The target was a toxin of the RelE/ParE family, from a type II toxin-antitoxin system. Its sequence was: MKREIIAYKGYFKEFFENLDAGTQDKILYVLMLLQTQDRIPLKFMRLIEEGLYELRIEYQSNIYRIFFCFDEGRIVILFNGFQKKTEKTPKKEIDKAKILRKEYYGSKNK

The site spanned a helical face and the neighbouring strands. The target's helices offered hydrophobic side chains, including Phe12, Phe16, Leu28, Leu31 and Met32, bordered by the charges of Lys13 and Asp25. Its N-terminal strand contributed the stretch from Glu4 to Ala7.

The starting design was a minibinder of 76 residues: NPFGGGGEESAEERAYKRARIKELKKERSKLRPKLLALLIKHKKSKSPKEKKKLRKAIFKVLEKYFEVNAEILALQ

Predicted complex (target, then binder):
């Protein structure tokens, strides 16, 4: 067991519940890898900026991204996700993830 | 004022916080393997109805872990 996984409020759940069962299966498989694997293959995650990452999920030619950060080096904090329908990641979704990360760390410092 | 003034934490408050943190850490330690067990069951299941039930349980664990961890950090 390598990492702990939490979902910040309801953002990840809202995204996840609107997906087909096959995509849901794939996402949960990747979460299991996050929890169990010492190293995560780069095809499943990318750094967006310092302290902000995306999970990279592909299923049946559909592309999904789920934003997250690390806390205490090994706690994965899941934020928002979206289906990538264009070549560019929407700035709106990145900005939302930055706000959520700031909220998470802000509540921690109180 | 060590007894009624604002600002400074009493020895009793520190003891309460330490006991509460210990309880919360015990609860947290149960959630991590529970999540893994649910993820494994979900991967192995061939029943859409069972998978739907497992997904609900998985989200309860994810949300509970966040709540417990947030409370620990707030008490520290």
């Amino acid at each position: 067991m390598k990492r702990e996984i939490i979902a910040y409020k309801g953002y990840f759940k809202e995204f996840f519940e609107n997906l087909d069962a096959g995509t849901q299966d794939k996402i949960l498989y990747v979460l299991m890898l996050l929890q169990t694997q010492d190293r995560i293959p780069l095809k499943f995650m990318r750094l967006i900026e310092e302290g902000l990452y995306e999970l990279r999920i592909e299923y049946q030619s559909n592309i999904y991204r789920i934003f997250f950060c690390f806390d205490e080096g090994r706690i994965v904090i899941l934020f928002n996700g979206f289906q990538k329908k264009t070549e560019k990641t929407p700035k709106k979704e990145i900005d939302k993830a930055k706000i959520l990360r700031k909220e998470y760390y802000g509540s921690k410092n109180k | 004022n060590p007894f009624g003034g604002g600002g400074e934490e009493s020895a009793e408050e520190r003891a309460y916080k330490r006991a509460r943190i210990k309880e919360l850490k015990k609860e947290r330690s149960k959630l991590r393997p529970k999540l893994l067990a649910l993820l494994i069951k979900h991967k192995k299941s061939k029943s859409p109805k069972e998978k739907k039930k497992l997904r609900k349980a998985i989200f309860k664990v994810l949300e509970k872990y966040f709540e417990v961890n947030a409370e620990i950090l707030a008490l520290q």

Its two helices both lay against the site. The first presented Arg32, Leu35, Leu36, Leu39, His42 and Lys43, and the second a series of side chains running from Lys51 to Leu73. All structures and binding effects here were model predictions, and experiments might show something different. Each variant was made from the best design so far, the incumbent, and compared with it.

Against the incumbent, the pair Leu36Gln and His42Leu was predicted to bind worse. Leu36 had rested against target Met1 and Thr36, which glutamine only grazed. Leu42 still touched target Asp25 but could not keep the histidine's hydrogen bond to it, and the contact with target Leu28 was gone. The binder also shifted, and the cost could not be divided between the two replacements.

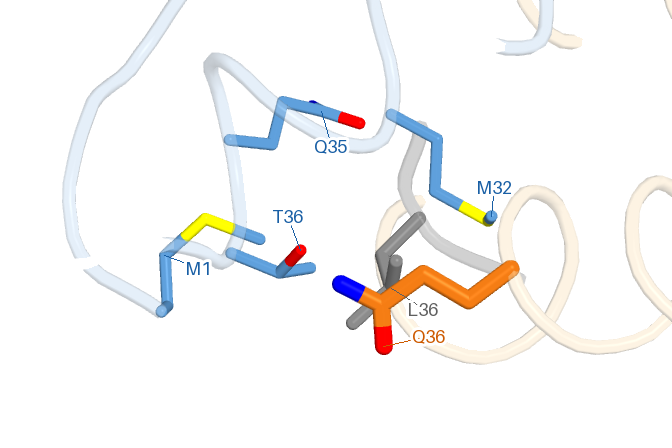
Leu36Gln is shown with the old side chain in gray, the new one in orange, and target Met1, Met32, Gln35 and Thr36 in blue. Each close-up shows one of several predicted models, with close polar atoms joined by dashes; the text goes by what most predictions agree on, which may be fewer bonds.

Pro33Asp with Phe66Leu rendered the binder far less potent in the prediction, and no reliable placement on the target emerged. Pro33 had only brushed target Met1, whereas Phe66 had lain against target Ile6 and Tyr8. Leucine may have been too small to cover that stretch, but the new charge at position 33 could also have been responsible.

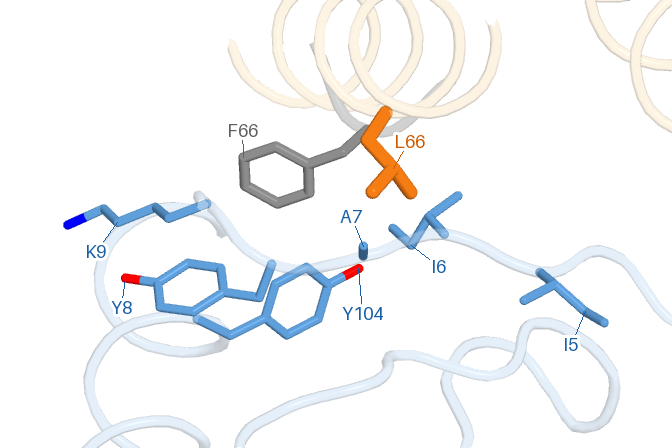
Phe66Leu is shown near target Ile5, Ile6, Ala7 and Tyr8, with the variant laid onto the earlier design's pose.

Predicted binding with Arg32Phe and Lys51Arg worsened. Arg51 kept the salt bridge that lysine had made with target Asp25. Phe32 settled against target Met1, Gln35 and Thr36, but gave up the arginine's salt bridge to target Glu4, and the binder moved. The lost charge pair seemed the likelier cause, although this variant did not separate the replacements.

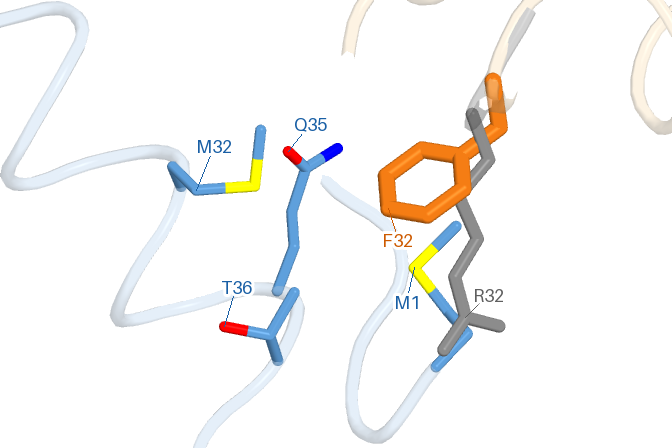
Arg32Phe is shown beside target Met1, Met32, Gln35 and Thr36, with the old binder laid onto the new pose.

If the binder took on Phe59Asp, its engagement with the target was expected to be severely impaired. The ring of Phe59, on the second helix, had nestled among target Phe12, Lys13 and Phe16, and with aspartate there the complex could not be modelled with confidence. A short carboxylate would presumably be costly to strip of water and would offer little to an aromatic patch.

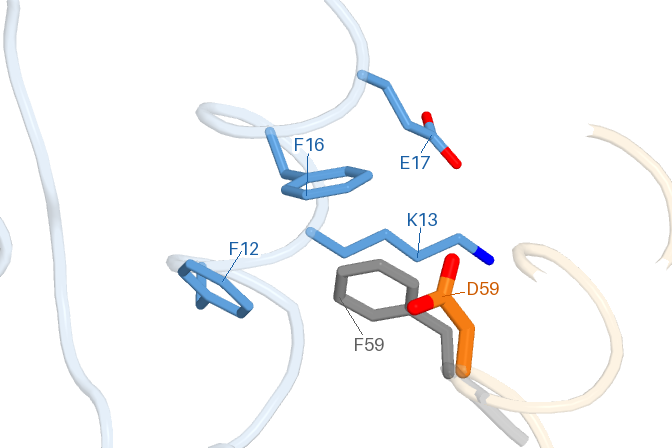
Phe59Asp is shown with target Phe12, Lys13, Phe16 and Glu17, the variant superposed on the earlier design's pose.

Compared with the incumbent, Lys51Asn came out far worse in predicted binding. Lys51 had formed a salt bridge with target Asp25, and the variant had no convincing bound position. Asparagine is shorter and neutral, so weaker attraction to this acidic edge was a plausible contributor, though one salt bridge need not explain so large a fall.

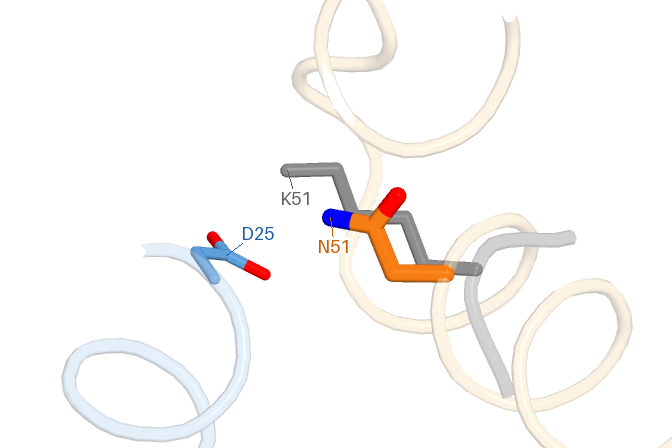
Lys51Asn is shown opposite target Asp25, with the variant laid onto the earlier design's pose.

Ile40Lys made the binder much less potent, as modelled. Ile40, on the first helix, had made only glancing contact with target Met32, yet the variant could not be placed reliably. A charge may have been unwelcome beside that hydrophobic surface, but the contacts alone did not account for the size of the effect.

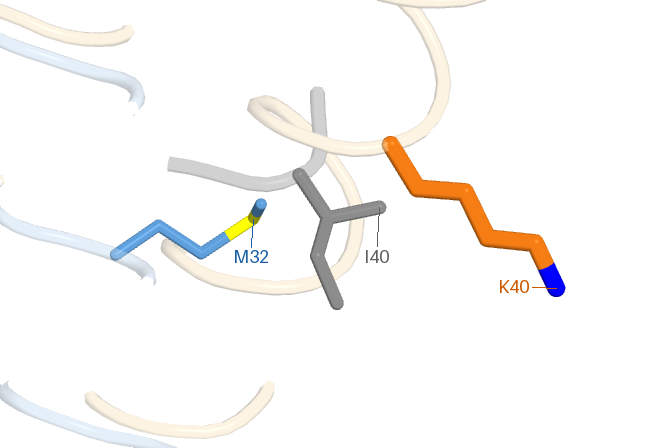
Ile40Lys is shown next to target Met32.

Computed binding with Leu36Gln alone worsened sharply. Where leucine had leaned on target Met1 and Thr36, the polar amide left no trustworthy complex to inspect, suggesting a preference for nonpolar contact here. The same replacement had done less harm alongside His42Leu, so leucine at position 42 appeared to have softened the loss.

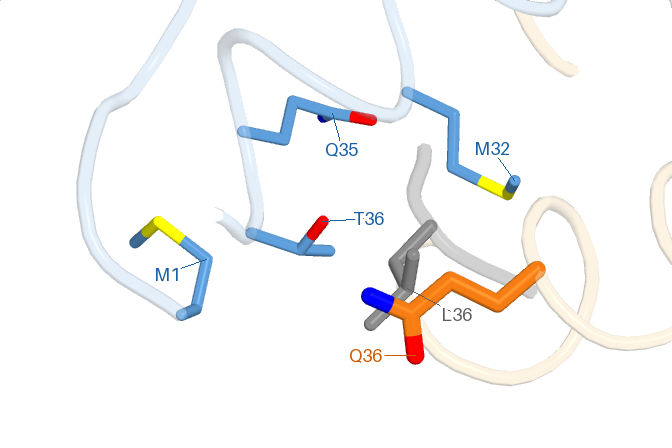
Leu36Gln is shown among target Met1, Met32, Gln35 and Thr36.

With Glu63Gln, the binder's engagement was predicted to be greatly impaired. Glu63, on the second helix, had scarcely reached target Lys13, and the variant's bound arrangement was uncertain. Glutamine keeps the shape but removes the charge, so a longer-range attraction to that lysine may have mattered. Direct contacts explained little.

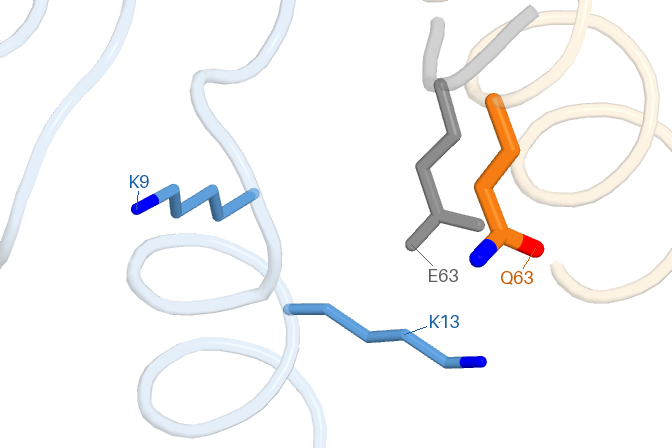
Glu63Gln is shown near target Lys9 and Lys13, with the variant superposed on the earlier design's pose.

Set against the incumbent, Leu36Tyr with Leu73Gln was computed to bind worse. Tyr36 retained the contacts with target Met1 and Thr36 and added target Gln35. Near the end of the second helix, Leu73 had pressed against target Lys108, whereas glutamine merely skimmed it and target Ser107. Either the bulkier ring or the looser helix end could have been at fault.

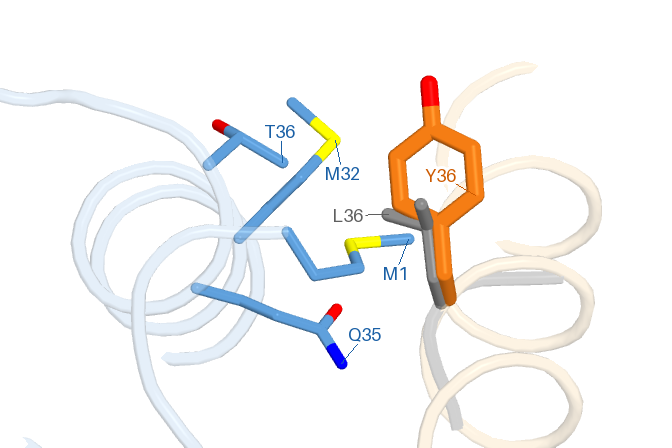
Leu36Tyr is shown with target Met1, Met32, Gln35 and Thr36.

Arg32Ala together with Phe59Trp left the binder with far lower predicted potency. Alanine reached only target Met1, giving up the salt bridge to target Glu4. Tryptophan stayed against target Lys13 and Phe16 but exchanged target Phe12 for Glu17, as though the larger ring sat differently on the patch. Binder Lys51 also lost its salt bridge, and neither replacement could be blamed alone.

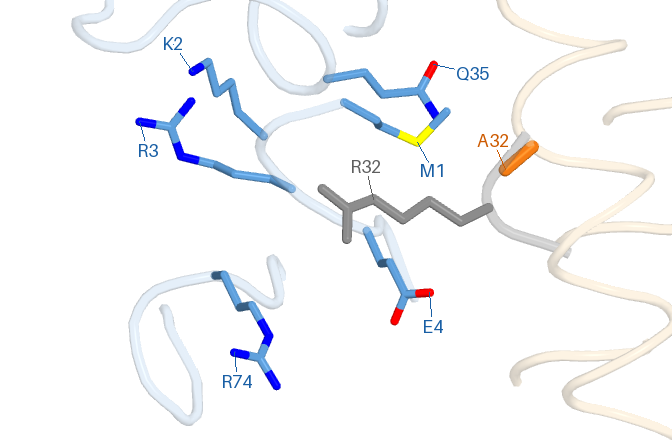
Arg32Ala is shown near target Met1, Glu4, Gln35 and Arg74.

Modelled binding with Arg32Met fell steeply, and no dependable complex was obtained. Methionine offers a long, flexible chain like arginine's, but cannot form a salt bridge with target Glu4. Every variant lacking Arg32 had fared worse, which suggested that this pairing outweighed any repulsion from nearby target Arg74.

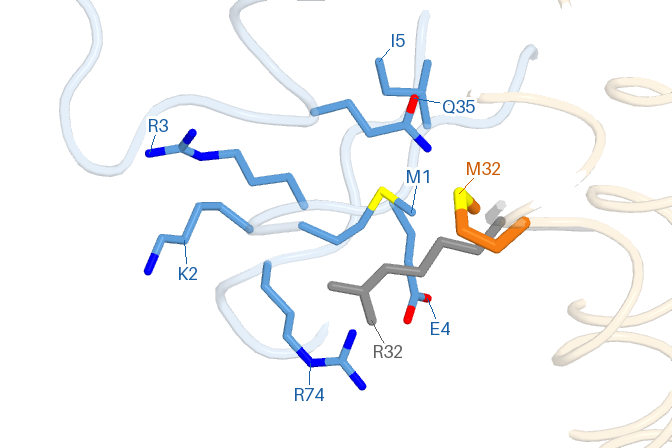
Arg32Met is shown near target Met1, Glu4, Gln35 and Arg74, with the variant laid onto the earlier design's pose.

If the binder carried Glu63Leu, its engagement was expected to be impaired. Leucine actually made closer contact with target Lys13 than glutamate had, but the binder shifted, and on its first helix Leu35 parted from target Gln35 and Leu36 from target Thr36. As with glutamine, removing the negative charge may have been the cost, here perhaps partly repaid by nonpolar contact.

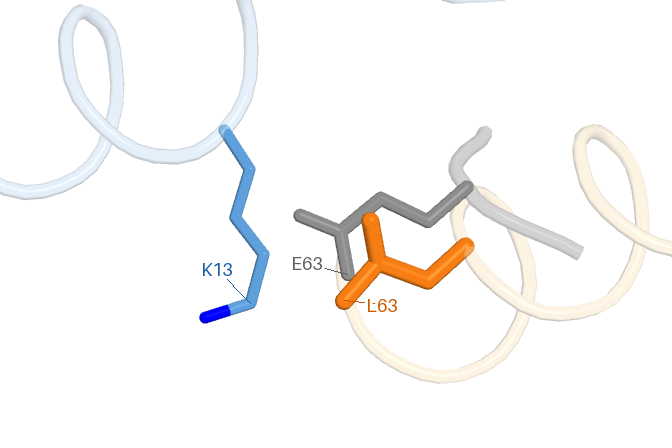
Glu63Leu is shown beside target Lys13, with the old binder laid onto the new pose.

Relative to the incumbent, Tyr65Ile was predicted to bind better, and it was carried forward. Tyr65 had hydrogen-bonded to target Glu4 and lain against both it and target Ile6, whereas isoleucine made no lasting contact with the target. Binder Asn69, one turn along the second helix, now met target Ile6, while other interactions lapsed, including the salt bridge from binder Lys51. Removing the bulky ring may have let the helix settle better against the strand, but the contacts did not clearly explain the gain.

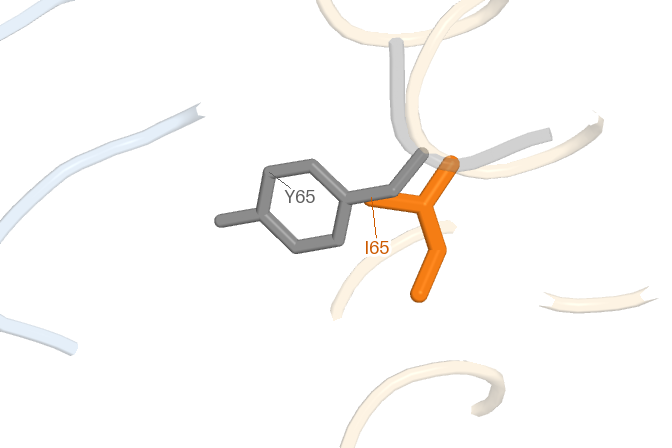
Tyr65Ile is shown with the old binder laid onto the new pose and no target residue near enough to draw.

His42Arg rendered this new incumbent less potent in the prediction. His42 had been hydrogen-bonding to target Asp25 and Tyr29 while resting against the aspartate. Arginine exchanged all of that for a salt bridge to the same aspartate, and the binder shifted. A complementary charge was apparently not enough, perhaps because the long side chain fitted less snugly.

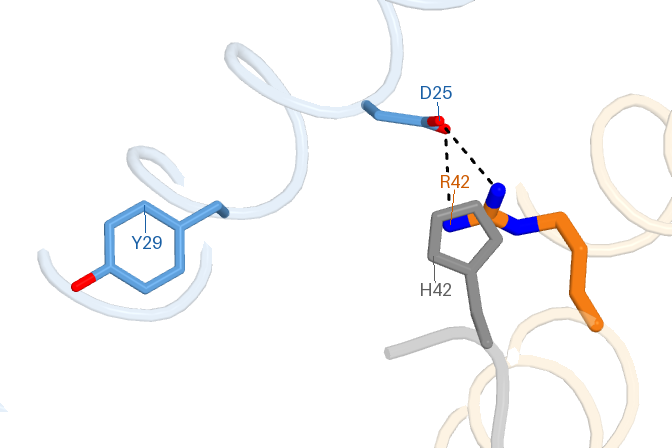
His42Arg is shown with target Asp25 and Tyr29.

Predicted binding with His42Asp worsened greatly. The replacement removed the histidine's hydrogen bonds and put a carboxylate close to that of target Asp25. The binder moved, and its Leu39 came away from target Met32. Repulsion between the acids was a natural explanation for aspartate faring even worse than arginine.

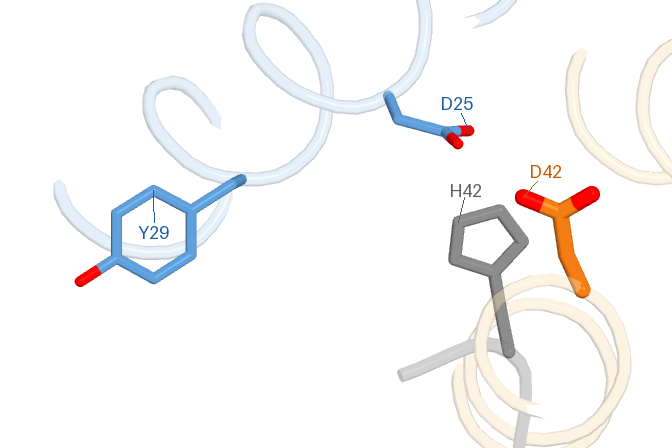
His42Asp is shown with target Asp25 and Tyr29.

Once the binder took on Phe59Gly, its engagement was expected to be badly impaired. Glycine left nothing to fill the ring's place among target Phe12, Lys13 and Phe16, and the binder could not be positioned with any assurance. Glycine can also destabilize a helix, but together with the aspartate result, this pointed to a need for hydrophobic bulk here.

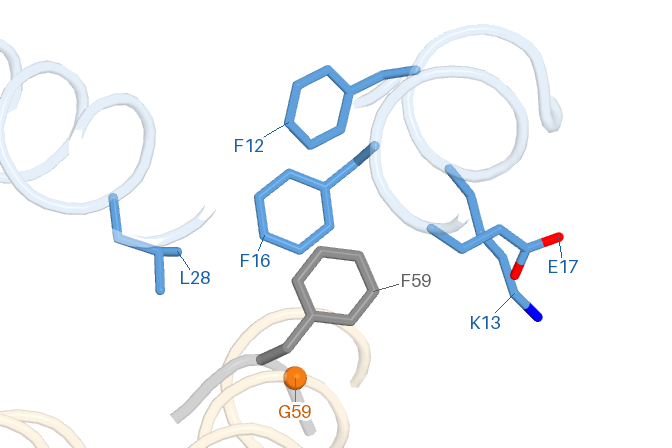
Phe59Gly is shown among target Phe12, Lys13, Phe16, Glu17 and Leu28.

Against the incumbent, His42Leu with Leu62Tyr was computed to bind better, and both replacements joined Tyr65Ile in the new incumbent. Leu62 had only grazed target Leu28, Leu31 and Gln35. The longer tyrosine lay against target Leu28 and Leu31 and hydrogen-bonded to the backbone of target Leu28 and Met32, apparently suiting a hydrophobic surface with accessible main-chain groups. Leu42 surrendered the histidine's hydrogen bonds but stayed against target Asp25, with which binder Lys51 regained its salt bridge. Tyrosine supplied the more conspicuous contacts, but His42Leu had seemed helpful earlier, so the credit belonged to the pair.

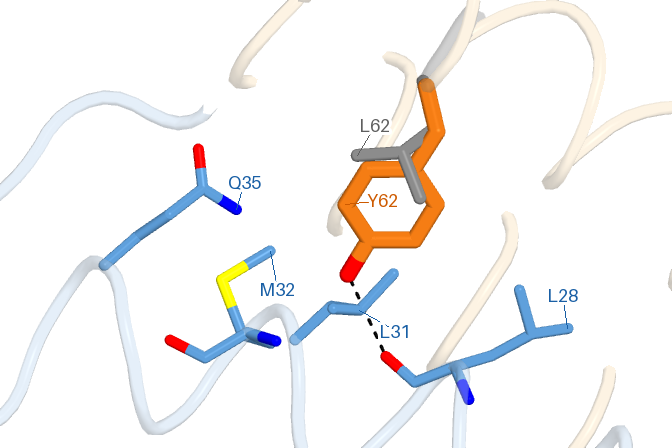
Leu62Tyr is shown beside target Leu28, Leu31, Met32 and Gln35.

Phe66Met made the binder far less potent, as modelled. In the incumbent, Phe66 spanned target Ile5, Ile6 and Ala7 on the strand and target Phe12 on the adjoining helix. Methionine kept the strand contacts but missed target Phe12. Binder Tyr62 gained contact with target Gln35 but lost its hydrogen bond to target Leu28, from which binder Leu39 also withdrew. The broad, rigid ring probably helped to seat the wider interface.

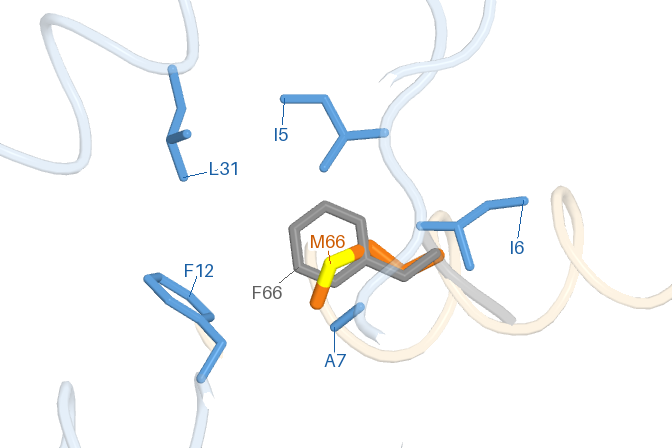
Phe66Met is shown with target Ile5, Ile6, Ala7, Phe12 and Leu31.

Computed binding with Arg32Phe and Phe66Met together worsened severely. Met66 again failed to reach target Phe12, and Phe32 lay against target Met1 and Met32 in place of pairing with target Glu4. The salt bridge from binder Lys51 to target Asp25 disappeared too. Added hydrophobic contact on the first helix thus did not rescue a replacement that was already costly alone.

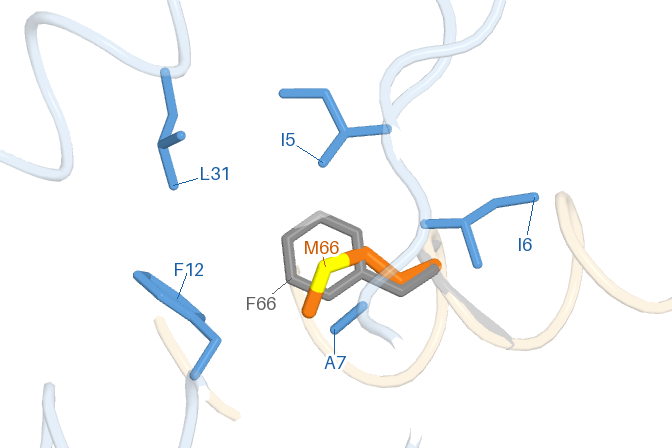
Phe66Met, in the variant that also carried Arg32Phe, is shown with target Ile5, Ile6, Ala7, Phe12 and Leu31.

The best design overall carried His42Leu, Leu62Tyr and Tyr65Ile. It was predicted to bind far better than the starting design, with a confidently modelled interface, and its sequence was: NPFGGGGEESAEERAYKRARIKELKKERSKLRPKLLALLIKLKKSKSPKEKKKLRKAIFKVYEKIFEVNAEILALQ

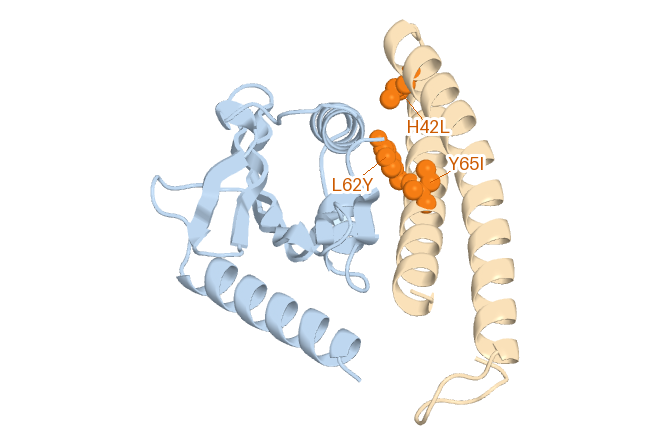
The whole final complex is shown with the target in pale blue, the binder in pale orange, and the side chains that differ from the start as orange spheres.

What the predictions favored against this target was a row of aromatic side chains along the binder's second helix. Phe59 covered target Phe12 and Phe16, Tyr62 lay on target Leu28 and Leu31 while bonding to the backbone, and Phe66 bridged the target's strand and helix. Binder Leu35, Leu39 and Ile58 extended this hydrophobic core over target Leu28 and Met32, and binder Asn69, Ala70 and Leu73 gathered around target Ile6. At the rim the preferred design had complementary charges, with Arg28 and Arg32 facing target Glu4, Lys51 and Arg55 facing target Asp25, and Glu63 facing target Lys13. Position 42 did best with a neutral side chain of moderate size, and position 65 with isoleucine rather than tyrosine.

The predictions disfavored removing the rings at binder positions 59 and 66, neutralizing positions 32, 51 or 63, and placing an acid beside target Asp25. They also disfavored glutamine at binder position 36 and lysine at 40, even though the original side chains there lay outside the main contacts of the final interface. A new contact was no guarantee of better predicted binding, and the favored variants were ones that kept the aromatic core and the charged side chains around it.